Mutating a minibinder against a VapC family toxin

The target was a type II toxin-antitoxin system VapC family toxin from Methanoregula.

Target sequence: MAAGSGSDATIFIDANILLNTIFNSGKQSAGCTRFLEEADAGVFPTATSVIVLNEVLHRLIIASVVSSSGIAPESAVHQIKLHPELVREAGAVWEVMEDIRSIRSMKVYGISPATLERSLAIMQEWGLLGNDALHVACMAEHSIGMIATYDRDFSRVSSIKIRKPVETV

Starting binder: RKERRRRRYVAAIARLLRDASEGGSISRRLVLRFLLSLLNNADGDNLDRVLDYIPEVLRELFPDFDPADVERR

The predicted pose of the binder on its target:
């Protein structure tokens, strides 16, 4: 135990880390880019969940539809309901998702009914909503105590710490 | 005119993507694939917006990137 106890605790990756990198806009993109390069280089182990990846996928599809259709982002879901082929024609989004899944040593966890039960307790105790509570529940199931995110709502949960990727001088 | 600009950026991004894949840079691969997707799907006024966006992203991602090298031809 003592000989194997490193400080390389797994870091759970929230969707905004991936999205900030991919959209590469705003002040946070350089920090997210560096964080993912370090993760892929094996500097620290990482994990995420299928819910995080689904959120990323959703946002990439919306961005593709906005790009091809010229509509406002808030109208994209409605347009997809009217024209479902817009999803089928969403370009190379699928390849982006394959590259995300190729990040070295990143584990992708599924969500089970037990995960949902745990998330309900998290909502009741800490006031987190839907997907955020599921992220914390997933982390707890896998003994992960650190999340990379810019969402300050996670600071409410005393058992986890936030790693906020930052630009360094 | 804008179609020529599109083709030049598609070629530039494809080259950068090959280099990023060989060099093992995950973040560059993610960005470049997404930009390529936007370019291939954009039309009309949306293409103008995408073509204005791409050089900014490439300059951020590649410090030595110069839009003039791509747009000159």
């Amino acid at each position: 135990m003592a000989a194997g106890s490193g400080s390389d605790a797994t870091i759970f990756i929230d969707a905004n880390i991936l999205l900030n990198t991919i959209f590469n806009s705003g002040k946070q993109s350089a920090g997210c880019t560096r964080f993912l390069e370090e993760a892929d280089a094996g500097v620290f182990p990482t994990a995420t969940s299928v819910i995080v990846l689904n959120e990323v996928l959703h946002r990439l599809i919306i961005a593709s539809v906005v790009s091809s259709s010229g509509i406002a982002p808030e109208s994209a879901v409605h347009q997809i309901k009217l024209h479902p082929e817009l999803v089928r024609e969403a370009g190379a989004v699928w390849e982006v998702m394959e590259d995300i899944r190729s990040i070295r040593s990143m584990k992708v966890y599924g969500i089970s009914p037990a995960t949902l039960e745990r998330s309900l307790a998290i909502m009741q105790e800490w006031g987190l909503l839907g997907n955020d509570a599921l992220h914390v529940a997933c982390m707890a199931e896998h003994s992960i105590g650190m999340i990379a995110t810019y969402d300050r709502d996670f600071s409410r949960v005393s058992s986890i710490k936030i790693r906020k990727p930052v630009e360094t001088v | 005119r804008k179609e020529r600009r599109r083709r030049r950026y598609v070629a530039a991004i494809a080259r950068l993507l090959r280099d990023a894949s060989e060099g093992g840079s995950i973040s560059r691969r993610l960005v470049l694939r997404f930009l390529l997707s936007l370019l291939n799907n954009a039309d009309g006024d949306n293409l103008d917006r995408v073509l204005d966006y791409i050089p900014e992203v490439l300059r951020e991602l590649f410090p030595d990137f110069d839009p003039a090298d791509v747009e000159r031809r």

All structures and outcomes here were computed, and none was confirmed by experiment.

The first candidate made L30->F, L38->F and N46->Q in the starting binder. L30 had rested against target I22, D99 and I100, L38 had grazed target A63 and S67, and N46 had hydrogen-bonded to the S67 backbone. The candidate was a far poorer predicted binder, with no reliable placement on the target. The rigid rings may have been too bulky, but no single mutation could be blamed.

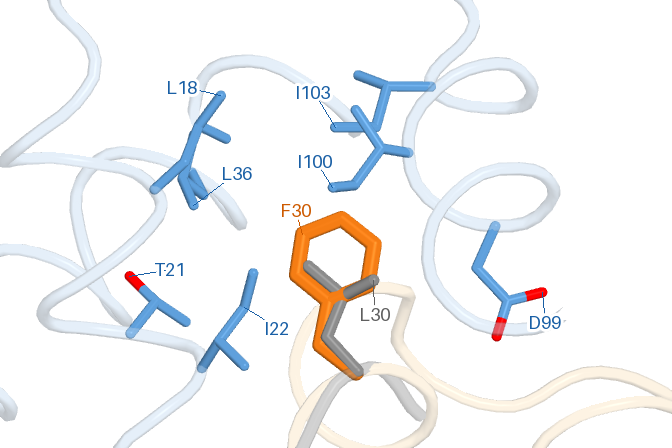
L30->F near target I22, D99 and I100, with the old side chain gray, the new one orange and target residues blue. The close-ups each come from a single predicted structure, whose polar contacts are dashed; the discussion ignores those that don't recur across predictions.

Next came S27->V and F34->G. In the parent, still the starting binder, S27 touched target T33 and hydrogen-bonded to E37, while F34 lay against target I22, F23, L60 and A63. Predicted binding was much weaker, and the pose was uncertain. Losing a hydroxyl beside a carboxylate and stripping a ring from a hydrophobic patch could each have been costly.

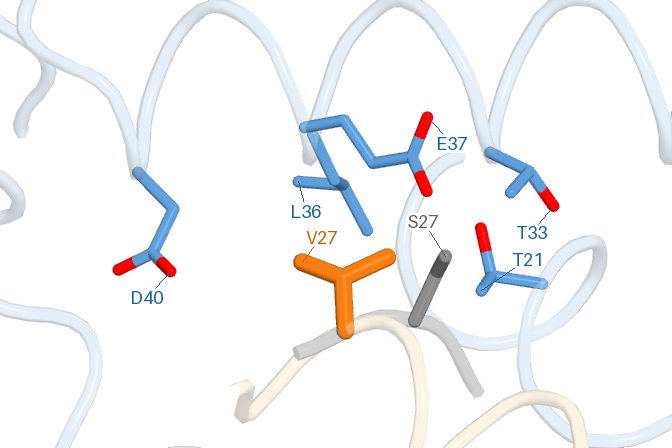
S27->V beside target T21, T33 and E37.

Another candidate combined G23->E, F34->Y and Y53->K. G23 had no steady contact, F34 covered the hydrophobic patch, and Y53 hydrogen-bonded to the backbone of target F23. Predicted binding was about unchanged, so the parent stayed. Y34 kept the same neighbors, suggesting room for a hydroxyl. Binder E23 made no lasting contact, K53 only brushed target F23, and binder R33 gained contact with target V96.

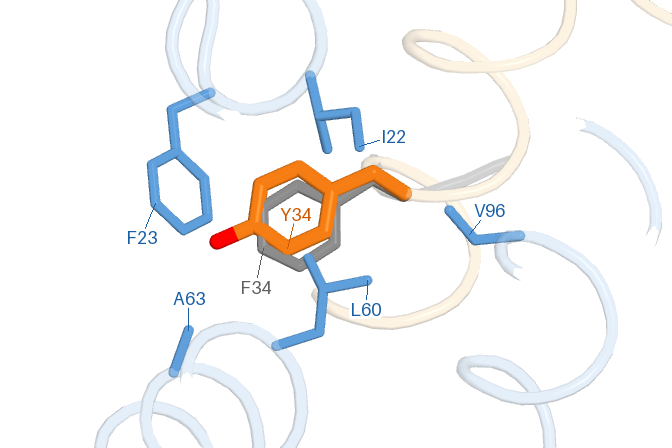
F34->Y among target I22, F23, L60 and A63.

S25->Y, L30->P and A42->G were tried together. Binder S25, in a loop, had hydrogen-bonded to target E37, L30 had met target I22 and I100, and A42 had skimmed target S67. This was a much poorer predicted binder, without a dependable pose. Proline lacks the amide hydrogen a helix needs, so P30 may have distorted the binder's second helix, though the other mutations could have contributed.

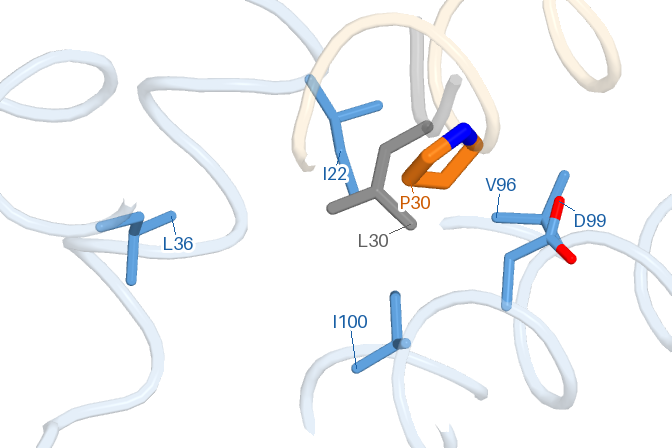
L30->P facing target I22, V96 and I100.

The following candidate carried V31->F, D43->N and E60->Y. V31 had leaned on target N24, D43 had grazed target S67, and E60 had brushed target N24 and S29. It was predicted to bind more weakly. F31 still met N24, N43 hydrogen-bonded to the target S68 backbone, and Y60 found no steady partner. Binder Y53 and V57 lost their respective contacts with target F23 and N24, so the added bulk perhaps displaced the third helix.

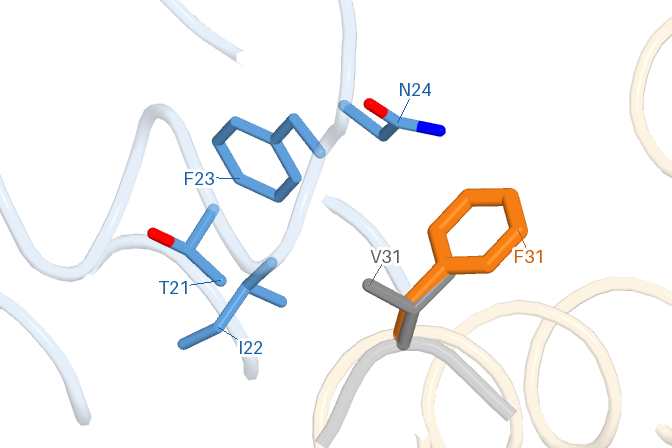
V31->F beside target I22, F23 and N24.

I26->T, L30->D and A42->S followed. I26 had nestled among target L36, E37, D40, D99 and I103, L30 lay by target I22, D99 and I100, and A42 was at the edge near S67. A far poorer predicted binder resulted, and its position was unresolved. Both hydrophobic side chains had become polar, and D30 would probably have been repelled by target D99.

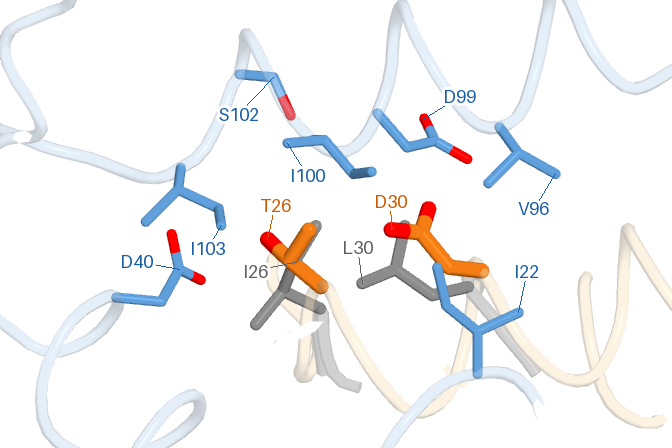
I26->T and L30->D laid onto the parent's pose, near target I22, D40, D99 and I103.

V31->N, R33->H and F34->L then altered the middle of the second helix. V31 had touched target N24, R33 had formed salt bridges with target E95 and D99, and F34 had filled the patch around target F23. The candidate was predicted to bind much more weakly and could not be placed reliably. Mostly neutral histidine is a poor substitute in a salt bridge, and leucine offers less surface than phenylalanine; either might have mattered.

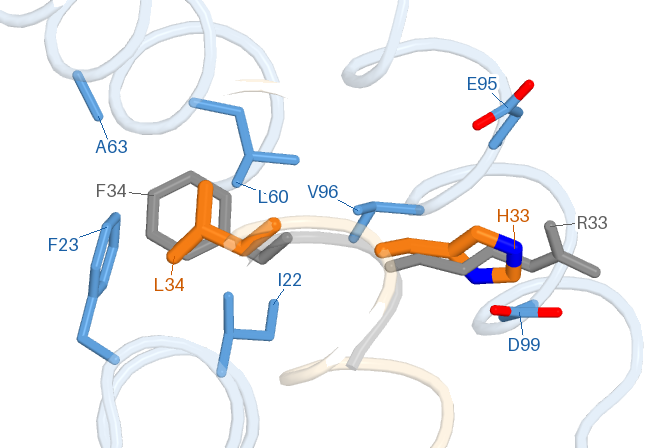
F34->L and R33->H with target F23, L60, E95 and D99.

R29->I was combined with F34->Y and Y53->K. R29 had made a salt bridge with target D99 and a hydrogen bond with S102, while F34 and Y53 both contacted target F23. This candidate was a poorer predicted binder, with an uncertain pose. The latter two mutations had been tolerated alongside G23->E, so suspicion fell on the lost charge at 29.

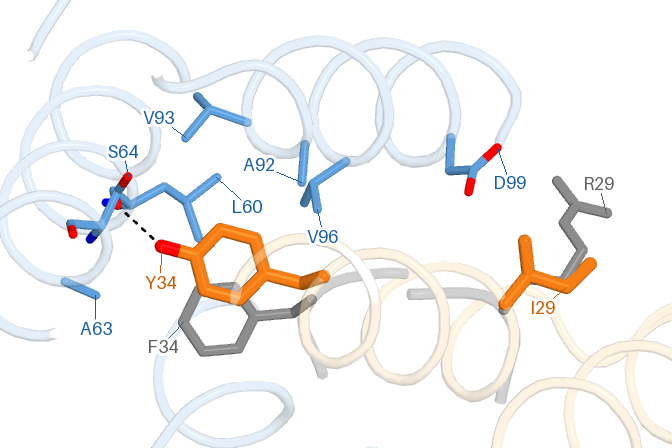
F34->Y and R29->I near target L60, A63, V96 and D99.

S25->Y, I26->K and R29->H changed the start of the second helix and the preceding loop. The old residues had respectively engaged target E37, the surface around L36 and I103, and D99 with S102. Predicted binding weakened sharply, and no trustworthy pose emerged. Acidic neighbors might have suited lysine, but the loss of hydrophobic contact and of the R29 salt bridge may have outweighed that.

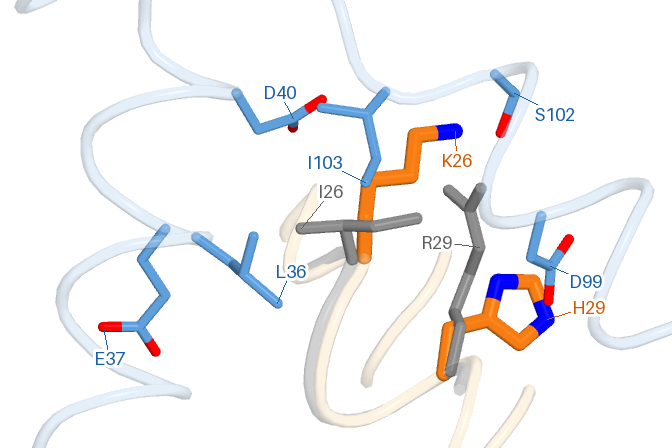
I26->K and R29->H among target L36, D40, D99 and I103.

The next mutations were S27->T, L30->M and E60->R. S27 had hydrogen-bonded to target E37, L30 had contacted target I22, D99 and I100, and E60 had only skimmed N24 and S29. The candidate was a better predicted binder and became the parent. T27 kept the E37 bonds and also reached target T21, plausibly through its added methyl. Flexible M30 retained leucine's partners, and R60 lightly touched target N24 and S25. Binder I26 lost contact with target L36, E37 and I103, and the net gain could not be assigned to one mutation.

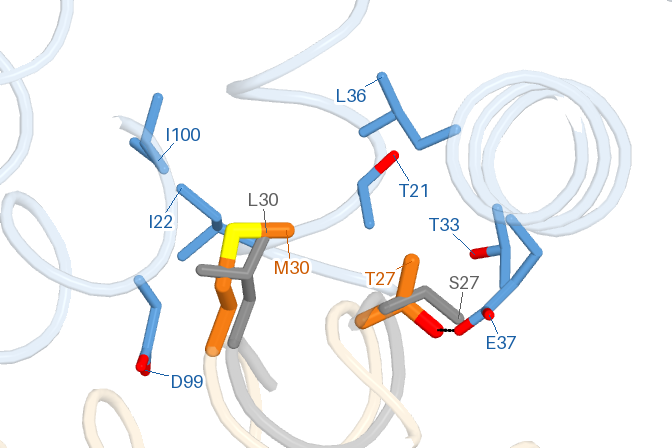
L30->M and S27->T with target T21, I22, E37 and I100.

On this parent came F34->Y, L38->V and N41->Q. F34 occupied its hydrophobic patch, L38 grazed target A63, S64 and S67, and N41 hydrogen-bonded to S64. The candidate was predicted to bind about as tightly and was not kept. Y34 again preserved the ring's contacts, while V38 just reached S67. Q41 held S64 and added a hydrogen bond to the target E89 backbone, without evident net benefit.

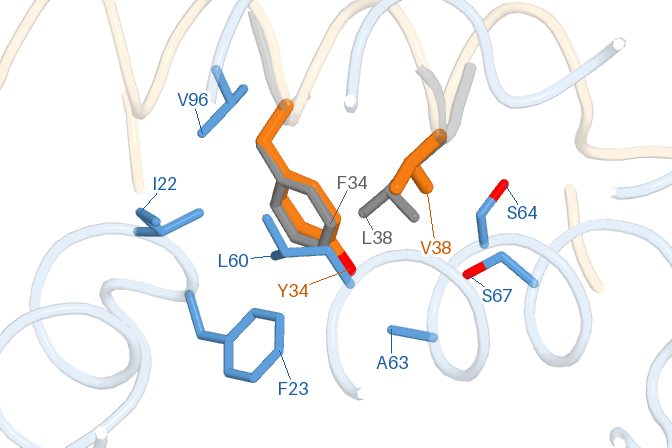
F34->Y and L38->V near target F23, L60, S64 and S67.

F34->H and L38->A shrank the side chains that had faced the hydrophobic patch and the nearby target serines. The result was a poorer predicted binder. H34 still touched target I22 and F23 but not L60 or A63, A38 only skimmed S67, and binder Y53 lost its hydrogen bond. The smaller, more polar ring probably covered the patch less well.

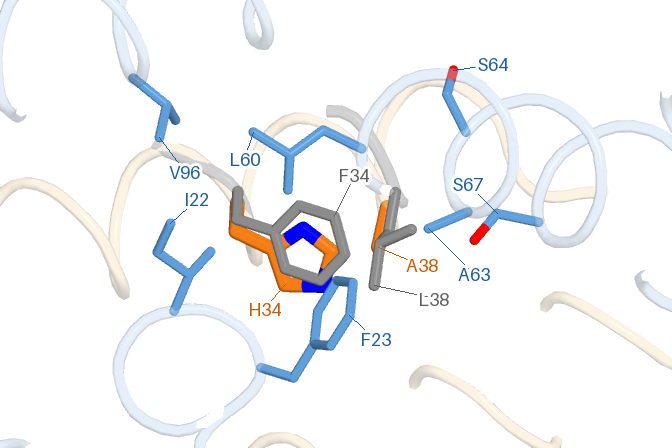
F34->H and L38->A with target I22, F23, L60 and A63.

G24->W, V31->L and L38->V came next. G24 had sat in a loop just touching target D40, V31 had pressed against target I22 and N24, and L38 had brushed the serines. This candidate was predicted to bind far more weakly, with no convincing pose. Since V38 had been tolerated before, a strained loop at 24 or crowding at 31 seemed likelier causes.

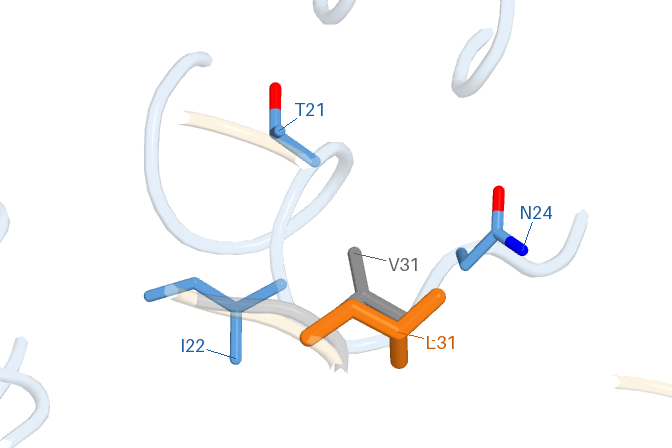
V31->L beside target T21, I22 and N24.

A further candidate joined R29->V and V31->T to L38->V. R29 had paired with target D99, V31 had met I22 and N24, and L38 had lain loosely near S67. It was a much poorer predicted binder whose placement remained doubtful. Threonine roughly preserves valine's shape, so the missing salt bridge was a plausible cause, although added polarity at 31 could also have hurt.

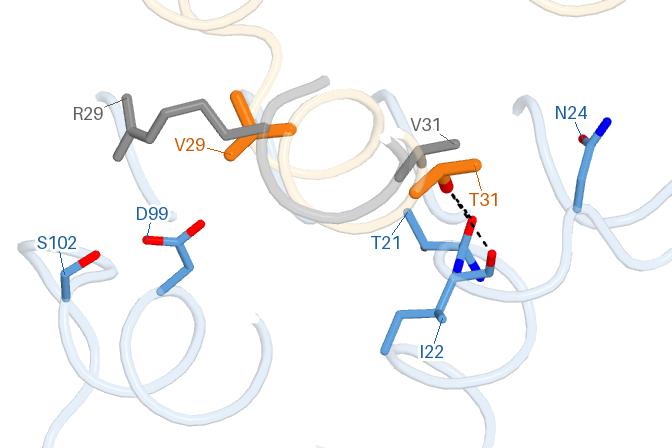
V31->T and R29->V near target I22, N24, D99 and S102.

R33->K, L38->V and P55->N were then combined. R33 had bridged to target E95 and D99, L38 had made only glancing contacts, and P55 in the third helix had no steady target partner. Tighter binding was predicted, and this became the parent. K33 touched both acids but kept only the D99 salt bridge, and V38 settled against target S67. Binder I26 regained target I103, while N46 lost S67. These contacts did not clearly explain the gain; removing a helical proline may have helped indirectly.

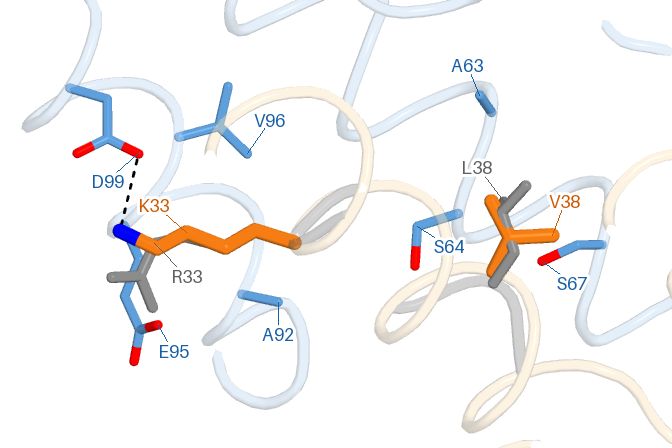
R33->K and L38->V with target S67, E95, V96 and D99.

N41->Q was paired with Y53->R. By then N41 only grazed target S64, S68 and E89, while Y53 hydrogen-bonded to the target F23 backbone and touched target S25. The candidate was a better predicted binder and replaced the parent. Q41 hydrogen-bonded to S64 and the target L86 backbone, whereas R53 had no steady contact. Binder V38 gained target S64 and S68, and binder R49 bonded to the S67 backbone. Glutamine's reach may have helped, but it had appeared in a neutral candidate earlier, so any benefit probably depended on context.

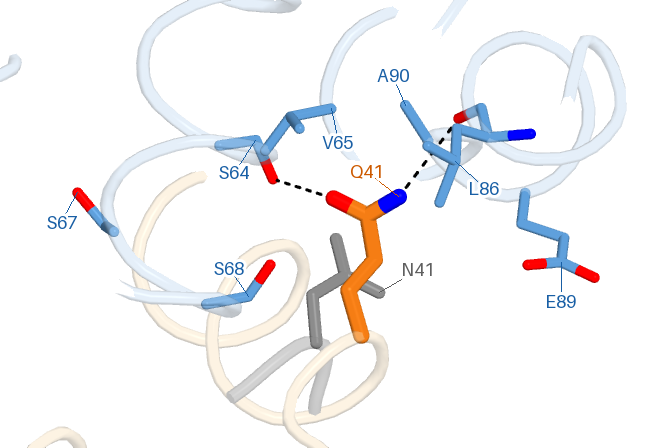
N41->Q among target S64, S68, L86 and E89.

R28->Q and A42->G altered a residue that skimmed target E37 and another that rested on target S68. Weaker binding was predicted. Q28 still brushed E37, but G42 hardly reached S68, and binder N46 lost contact with target S69. The missing methyl, a looser loop or the lost charge near E37 could have been responsible.

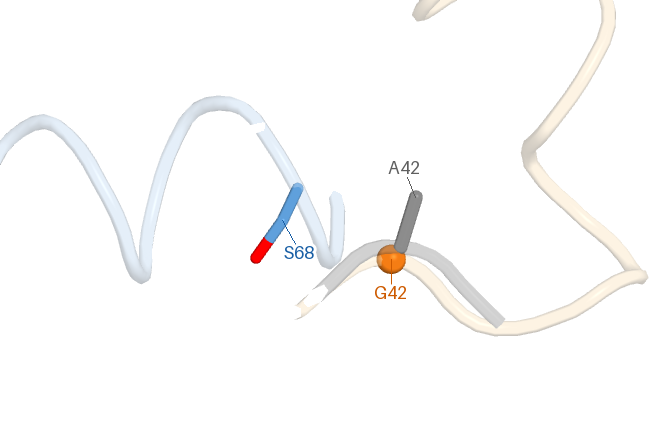
A42->G beside target S68.

The best design was therefore the parent carrying S27->T, L30->M, R33->K, L38->V, N41->Q, Y53->R, P55->N and E60->R. It was a far better predicted binder than the start, with a confidently modelled interface.

Final binder: RKERRRRRYVAAIARLLRDASEGGSITRRMVLKFLLSVLNQADGDNLDRVLDRINEVLRRLFPDFDPADVERR

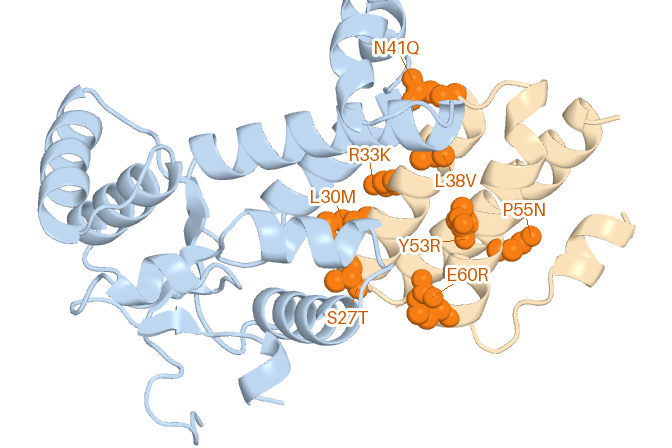
The final complex, with the target pale blue, the binder pale orange and side chains that differ from the start as orange spheres.

The predictions favored an interface carried by the binder's second helix, though grouped mutations left individual contributions uncertain. Its hydrophobic center had isoleucine at 26 against target I103, methionine or leucine at 30 against I22 and I100, valine at 31 by I22 and N24, and phenylalanine or tyrosine at 34 over F23, L60 and A63. Around it, the favored designs offered small hydroxyl residues at 25 and 27 to target E37, and arginine at 29 with lysine or arginine at 33 to target D99. Toward the target's serines, the best design used compact V38 and A42, with Q41 supplying hydrogen bonds. Position 53 tolerated losing its ring.

The predictions argued against removing the positive charge at 29, putting a ring, proline or acid at 30, replacing valine at 31, making 26 polar, or shrinking the ring at 34.